The target is a C-type lectin domain-containing protein from Penaeus, or possibly one domain of it.

Target sequence: MYLGVLLTVALVLSTASASHCPTGYQSILGKCIQVVIAASFGEFPIRWEVARSGCKERGGDLVSLSPPELLEHVSRYIDATYPGHIANDYTFWVGGQTVGSGWQWLNGDKLSVKSNLWVPNLPPKNSDATWYTLLVPADPTTPRRYLNVGGPSSQSPAYICQA

Starting minibinder sequence: MDVLLAVALSYAEPDATAEVEYEGDRPVKVTIRNSDGIRYILKYDPEFNFILIREYDKDGYPDPYVIKVRRLR

Folding the sequences together gives this model.
Amino acid sequence: MYLGVLLTVALVLSTASASHCPTGYQSILGKCIQVVIAASFGEFPIRWEVARSGCKERGGDLVSLSPPELLEHVSRYIDATYPGHIANDYTFWVGGQTVGSGWQWLNGDKLSVKSNLWVPNLPPKNSDATWYTLLVPADPTTPRRYLNVGGPSSQSPAYICQA
Amino acid sequence: MDVLLAVALSYAEPDATAEVEYEGDRPVKVTIRNSDGIRYILKYDPEFNFILIREYDKDGYPDPYVIKVRRLR
């Protein structure tokens, strides 16, 4: 007689485990993520440090794609959320940068030069340069999104924040 | 000449190949492949009216990635 009530309570408890992300942020793999299309806010085109400031104004910072699985989850979110001219063609600033002779995410996690998140043959070996990370679209030879690099003067139409 | 085609040709060497994708009569994407293997992909953005330009090395990967934007009037 009360078996249906128990199932209803179980379903409610399952849905009640949803994230508590700030307004404008979506829960992705337990992280609060916001994809920002800069031109829709009059910010286009933007450099990495301007994108970082944009995230700070939104209560976060540029996303640290750590653990590595987060890249695939964010990538699927982009594909499900945006039209093709954005999902298939845009690059997105993310929160990796050179620190000394290596790479680091803004949250302090290390970003290995051997990570499979990189486009093959990246990152650049020149440790004296300032580089930042871009999430770049798939193409026929790389059938998923990967990390690529941009310099201080490089521009991107979009960026991804984490709160 | 369409502005996307004109901009794309500025990246082409004399013996380059080009692939043009159309939406109706309007070019919307141009892929330039130069004989040294360098590839440029130029895409018109219909929502914000600009050209996104991406460069790829001979293995199909940028090294490093270069993005340029050309706003249209």

Every structure here is a model, and the effect of each mutation is inferred from the predicted interface rather than measured.

What happens when the binder receives F48L+I67W? The calculation strongly disfavors this mutant. In the starting design, binder loop residue F48 rests against target I37, A39 and S40, while strand residue I67 meets target T91. The mutant cannot be placed reliably on the target, so there are no new contacts to compare. Losing the phenylalanine ring, adding a bulky tryptophan, or both could be responsible.

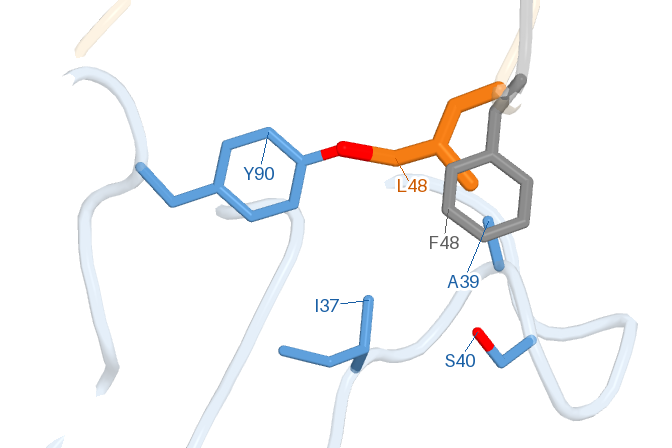
F48L near target I37, A39, S40 and Y90, with the old side chain in gray, the new one in orange and target residues in blue. Only one of the repeated predictions is pictured each time, with dashes for its possible hydrogen bonds; the description keeps to bonds found in a majority of the models.

How does the starting design respond to F50L? Predicted affinity is essentially unchanged. From its strand, binder F50 lies against target F44 and Y90, whereas leucine only grazes A39, P45, Y90 and P157. Binder L52 gains contact with target Y90, and binder P62 with target V119, which may offset the looser fit. The mutation is not kept.

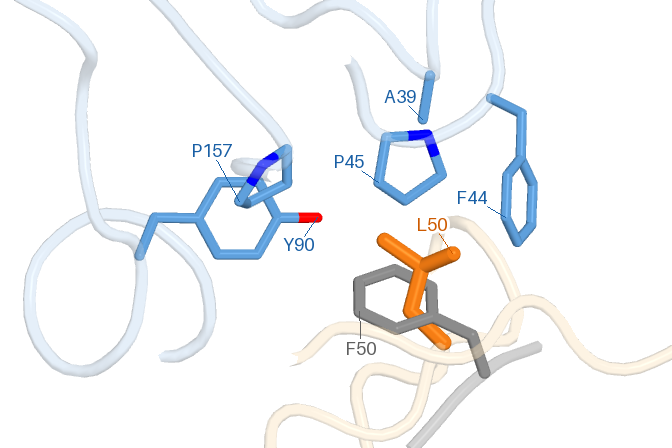
F50L among target A39, F44, P45, Y90 and P157.

What does I67Y do? The calculation is indifferent to it. Binder I67 touches target T91, and the longer tyrosine also reaches L134 and V136. An aromatic ring is evidently tolerated here, but the extra contacts bring no predicted gain, and the starting design remains the best so far.

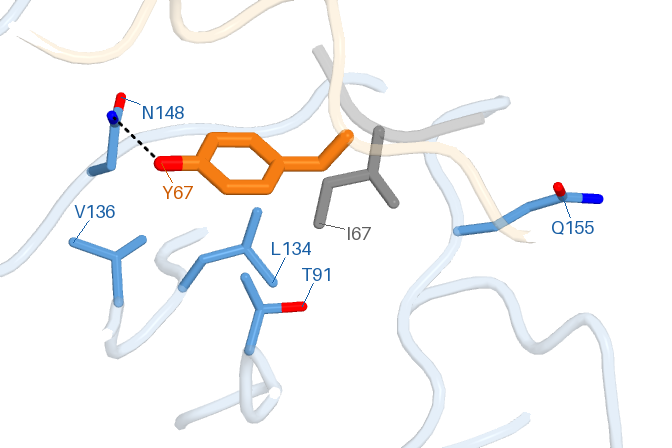
I67Y beside target T91, L134, V136, N148 and Q155.

What about trading a charge for a ring, with D63F? Predicted affinity stays about level. Binder strand residue D63 only brushes target L122, and F63 forms a hydrogen bond to target N148. That bond uses the binder's backbone, so the ring itself seems to find little to do in this pose. The mutation is set aside.

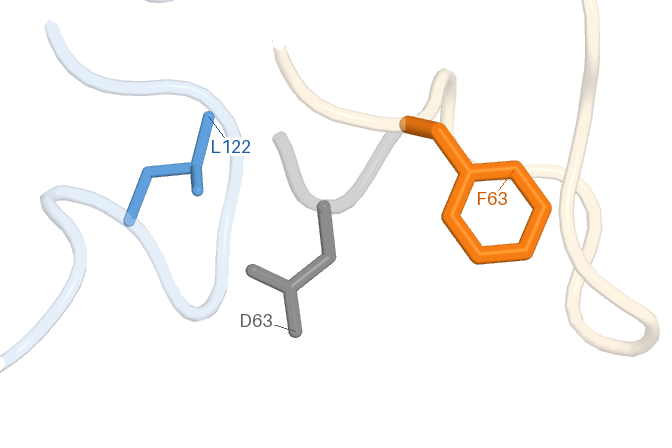
D63F next to target L122.

How does the combination E47K+I67Y fare? Predicted affinity is lower. Binder loop residue E47 lies against target H85 and hydrogen bonds to it, but neither K47 nor Y67 holds a lasting contact. Binder P46 also lets go of target H85, and binder F48 of target I37. Since I67Y alone is neutral, suspicion falls on the lysine, which cannot accept a hydrogen bond from histidine as glutamate can.

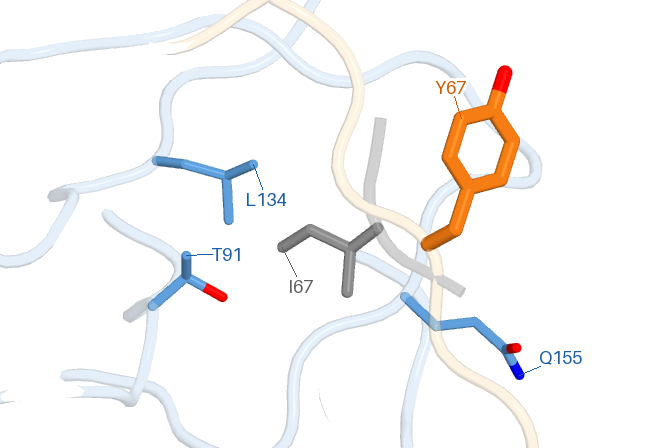
I67Y in the E47K+I67Y mutant, with target T91, L134 and Q155.

What follows from shortening a side chain with D45S? The calculation disfavors it. Binder strand residue D45 both hydrogen bonds to target Y90 and sits snugly against it. Serine keeps the bond but loses the close fit. A hydrogen bond alone appears insufficient here, and aspartate's greater size or its charge probably matters too.

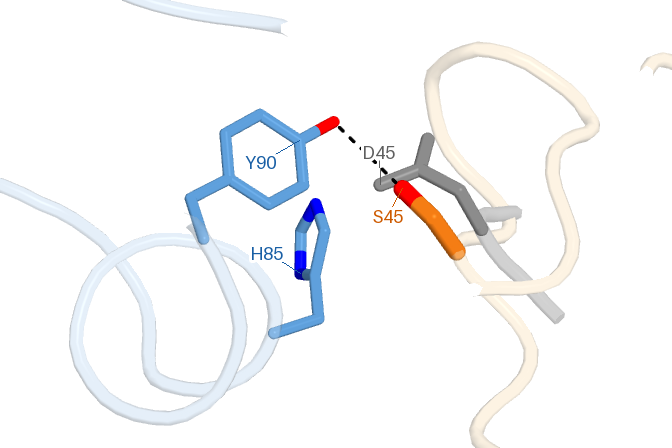
D45S with target H85 and Y90.

What is the effect of Y61R? Predicted affinity hardly moves. Binder strand residue Y61 covers target V119, P120 and T142, while arginine makes only a glancing contact with N121. The lost packing costs surprisingly little, suggesting that this patch contributes only modestly in the starting pose. Tyrosine stays.

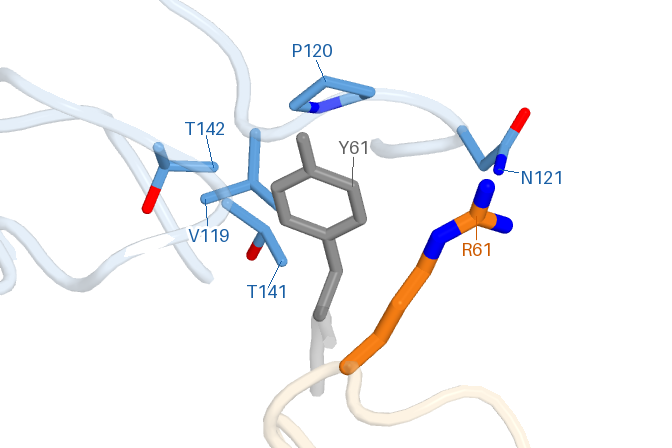
Y61R near target V119, P120, N121, T141 and T142.

What does the calculation make of E13D+P64F? It favors this mutant, which becomes the best design so far. Binder loop position 13 has no stable target contact with either acid. On the binder strand, P64 touches target W131 and V149, whereas F64 settles against T91, L134, V136 and N148 and forms a backbone-to-backbone hydrogen bond with Q155. The whole pose shifts, with binder V69 leaving target F44 and binder V66 arriving there.

Phenylalanine offers a broad nonpolar face and restores the backbone NH that proline lacks. This makes P64F the likelier cause, although it is not tested alone. Both mutations are carried forward.

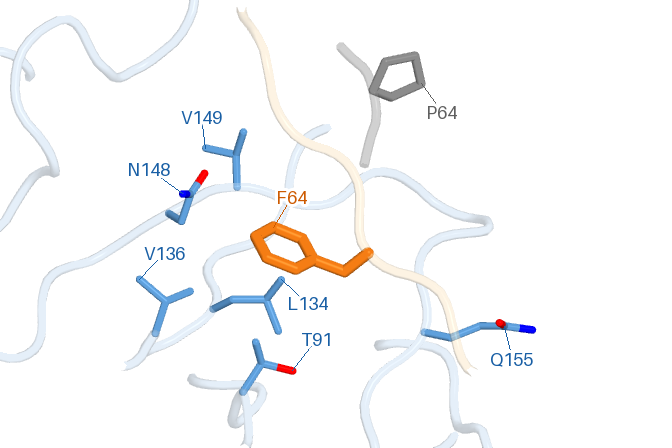
P64F, with the old binder laid onto the new pose, among target T91, L134, V136, N148, V149 and Q155.

On this new background, what does E47R do? Predicted affinity is lower than for the best design so far. Binder E47 still hydrogen bonds to target H85, which arginine scarcely reaches. Binder D45 picks up a bond to that histidine, but binder P46 loses touch with it. As with lysine, a positive side chain seems a poor substitute for the acid, so E47 stays.

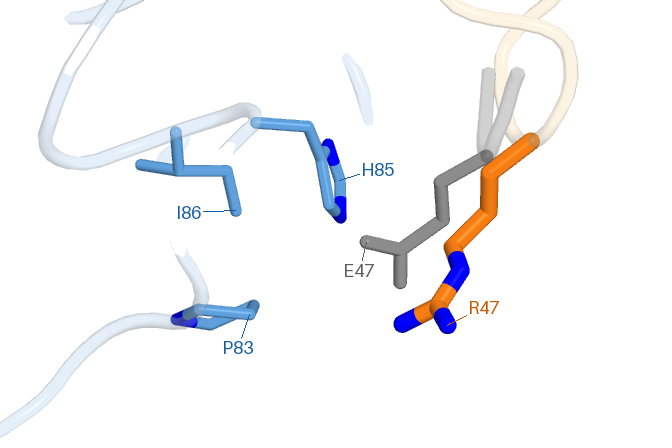
E47R beside target P83, H85 and I86.

How does D63F behave alongside E13D+P64F? Here the calculation favors it, and it joins the best design so far. Binder position 63 gives up a hydrogen bond to target S154 and lays its new ring against L122. The pose shifts again, and binder R54 gains a salt bridge with target D89 and hydrogen bonds to the backbones of N88 and A138. The benefit may come as much from this repositioning as from the ring. A mutation that is neutral in one background can matter in another.

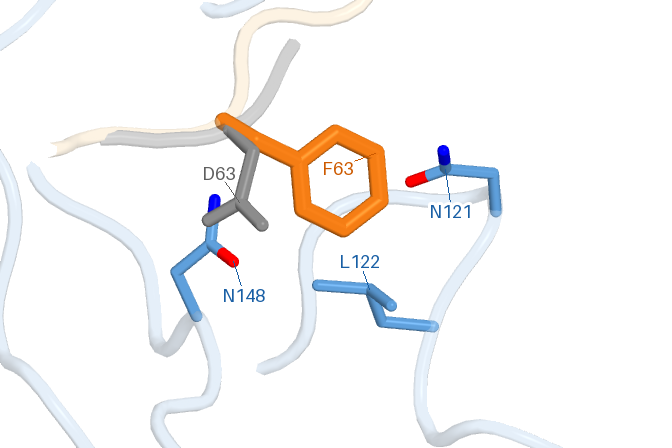
D63F, with the old binder laid onto the new pose, near target N121, L122 and N148.

And what of F50L in the current pose? Predicted affinity is higher, so this mutant becomes the best design so far. Binder F50 touches target F44, Y90 and P157, and leucine now keeps a good fit with F44 and Y90. Binder V66 gains contact with target Q155, while binder F63 leaves L122 and binder G60 and Y61 leave T141. The smaller side chain may let the surfaces settle together more comfortably, though the contacts alone do not explain the gain.

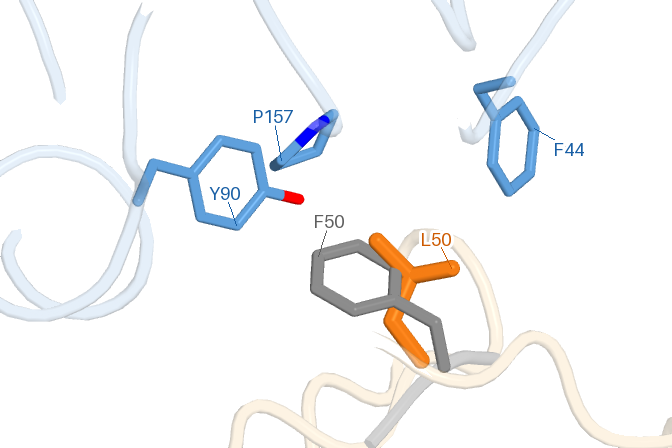
F50L with target F44, Y90 and P157.

What comes of replacing another proline, with P62Y? The calculation disfavors the mutant. Binder strand residue P62 hydrogen bonds through its backbone to target N148. Tyrosine preserves that bond and adds contact with target D139, so the contacts give no clear reason for the drop. Proline's rigidity may help to shape this stretch, and it is retained.

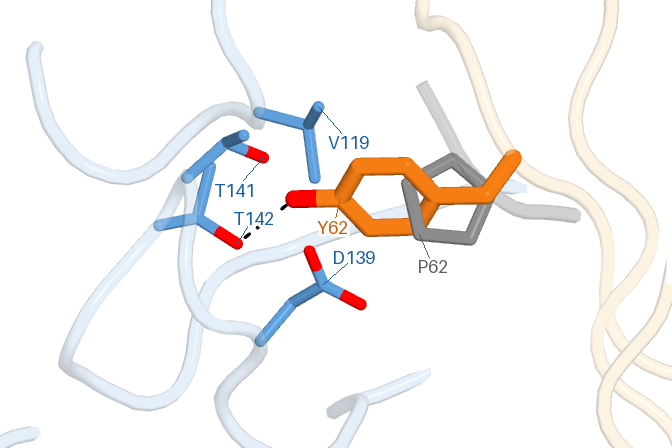
P62Y near target V119, D139, T141 and T142.

What if L52R puts a positive charge on the binder strand near target D89? Predicted affinity is much lower. Binder L52 nestles against target D89 and Y90, and with arginine the model finds no dependable way to seat the binder. A nearby acid does not guarantee a salt bridge. This spot probably needs a compact nonpolar side chain and cannot house a long, charged one.

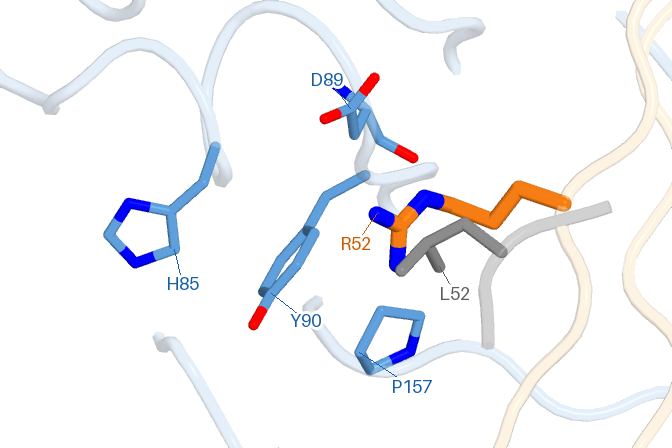
L52R among target H85, D89, Y90 and P157.

How does E47S+V66Y compare with the best design so far? It is strongly disfavored by the calculation. Serine at binder position 47 loses the hydrogen bond to target H85. Binder strand residue V66 touches target P45, Q155 and P157; tyrosine swaps Q155 for T91 and hydrogen bonds to the backbones of D89 and T91. Meanwhile binder L50 loses target F44, and binder R54 its bond to A138. The larger ring may disturb its neighbors, but its effect cannot be separated from the loss of glutamate.

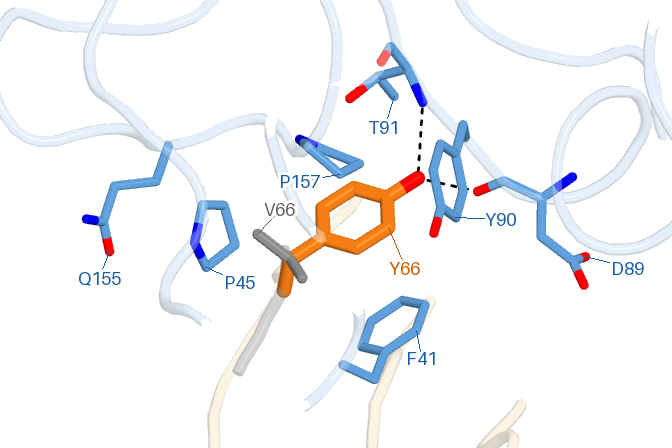
V66Y in the E47S+V66Y mutant, with target F41, P45, D89, Y90, T91, Q155 and P157.

What is the result of F48Y+L50F? Predicted affinity falls a long way. Binder F48 lies against target I37, A39 and F44, while tyrosine meets only A39 and S40. The restored binder F50 adds A39 and P157 to its contacts with target F44 and Y90, but binder V66 loses target Q155. Reversing the favored F50L presumably accounts for some of the drop, and a hydroxyl at position 48 may also suit this nonpolar patch poorly.

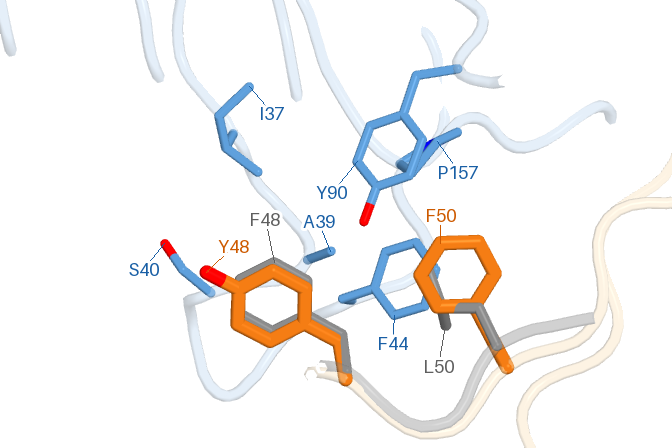
F48Y+L50F against target I37, A39, S40, F44, Y90 and P157.

What difference does R54H make? The calculation weighs heavily against it. From its strand, binder R54 forms salt bridges with target D89 and D139 and hydrogen bonds to the backbones of N88 and A138. Histidine merely skims D89 and P137. Being shorter and mostly uncharged, it probably lacks both the reach and the charge to tie these parts of the target together.

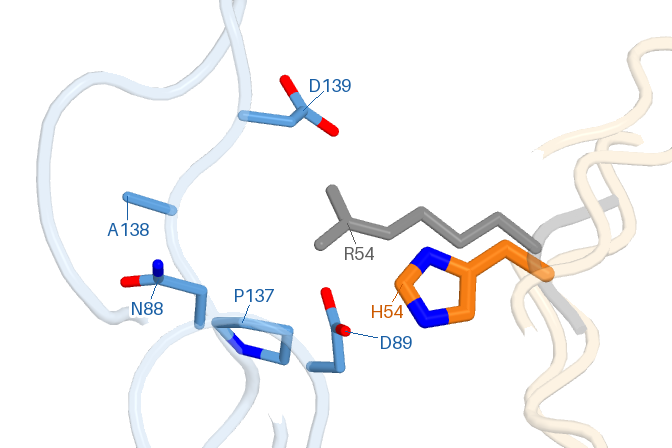
R54H with target N88, D89, P137, A138 and D139.

What happens when Y56F removes a hydroxyl group? Predicted affinity is far lower. Binder strand residue Y56 leans on target D139 and hydrogen bonds to it, whereas phenylalanine keeps no persistent contact. Binder R54 also loses its bond to target A138, and binder Y61 its contact with target N121. The hydroxyl appears to hold the ring in place and help steady the surrounding interface.

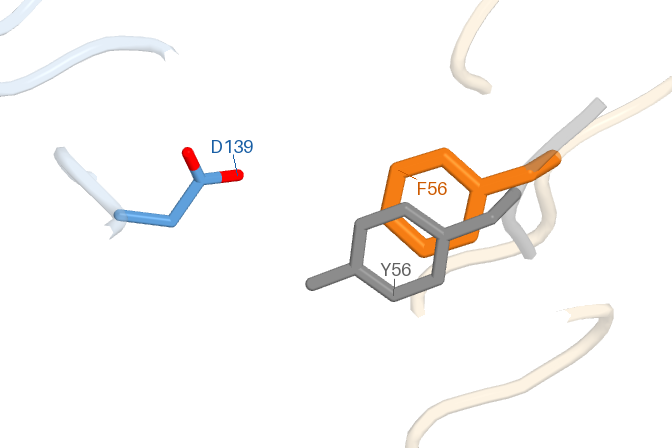
Y56F beside target D139.

The best design overall is therefore E13D+F50L+D63F+P64F. Its predicted affinity is much higher than that of the starting design, and its interface is modelled with confidence.

Final sequence: MDVLLAVALSYADPDATAEVEYEGDRPVKVTIRNSDGIRYILKYDPEFNLILIREYDKDGYPFFYVIKVRRLR

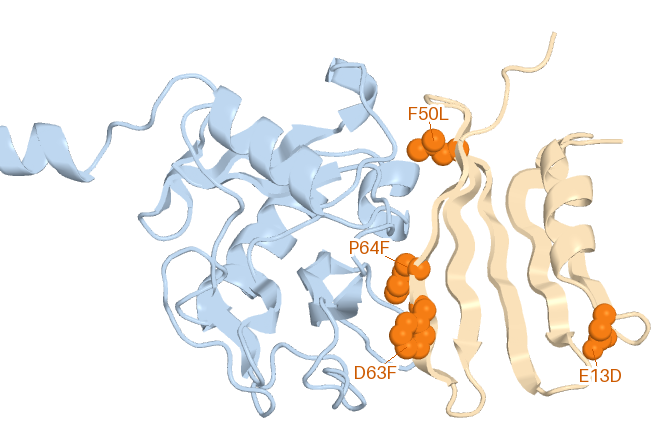
The final complex, with the target in pale blue, the binder in pale orange and the side chains that differ from the start as orange spheres.

So what does this target want from a binder? The predictions favor nonpolar side chains of well-matched size: phenylalanine at binder position 48 against target I37, A39 and F44, leucines at 50 and 52 around target Y90, and phenylalanine at 64 against target T91, V136 and P137. The best design also keeps valine at 66, beside target P45 and P157, and proline at 62, whose backbone bonds to target N148. Phenylalanine at 63 helps only after E13D+P64F, and ends up without a lasting contact of its own.

Around this packing, the predictions favor specific polar partners: binder D45 for target Y90, binder E47 for target H85, binder R54 between target D89 and D139, and the hydroxyl of binder Y56 for target D139. They argue against a positive charge at binder positions 47 or 52, a shorter side chain at 45 or 54, tyrosine at 62 and phenylalanine at 56. Added contacts alone are no promise of higher predicted affinity, and a mutation that does nothing in one pose deserves another look when the pose changes.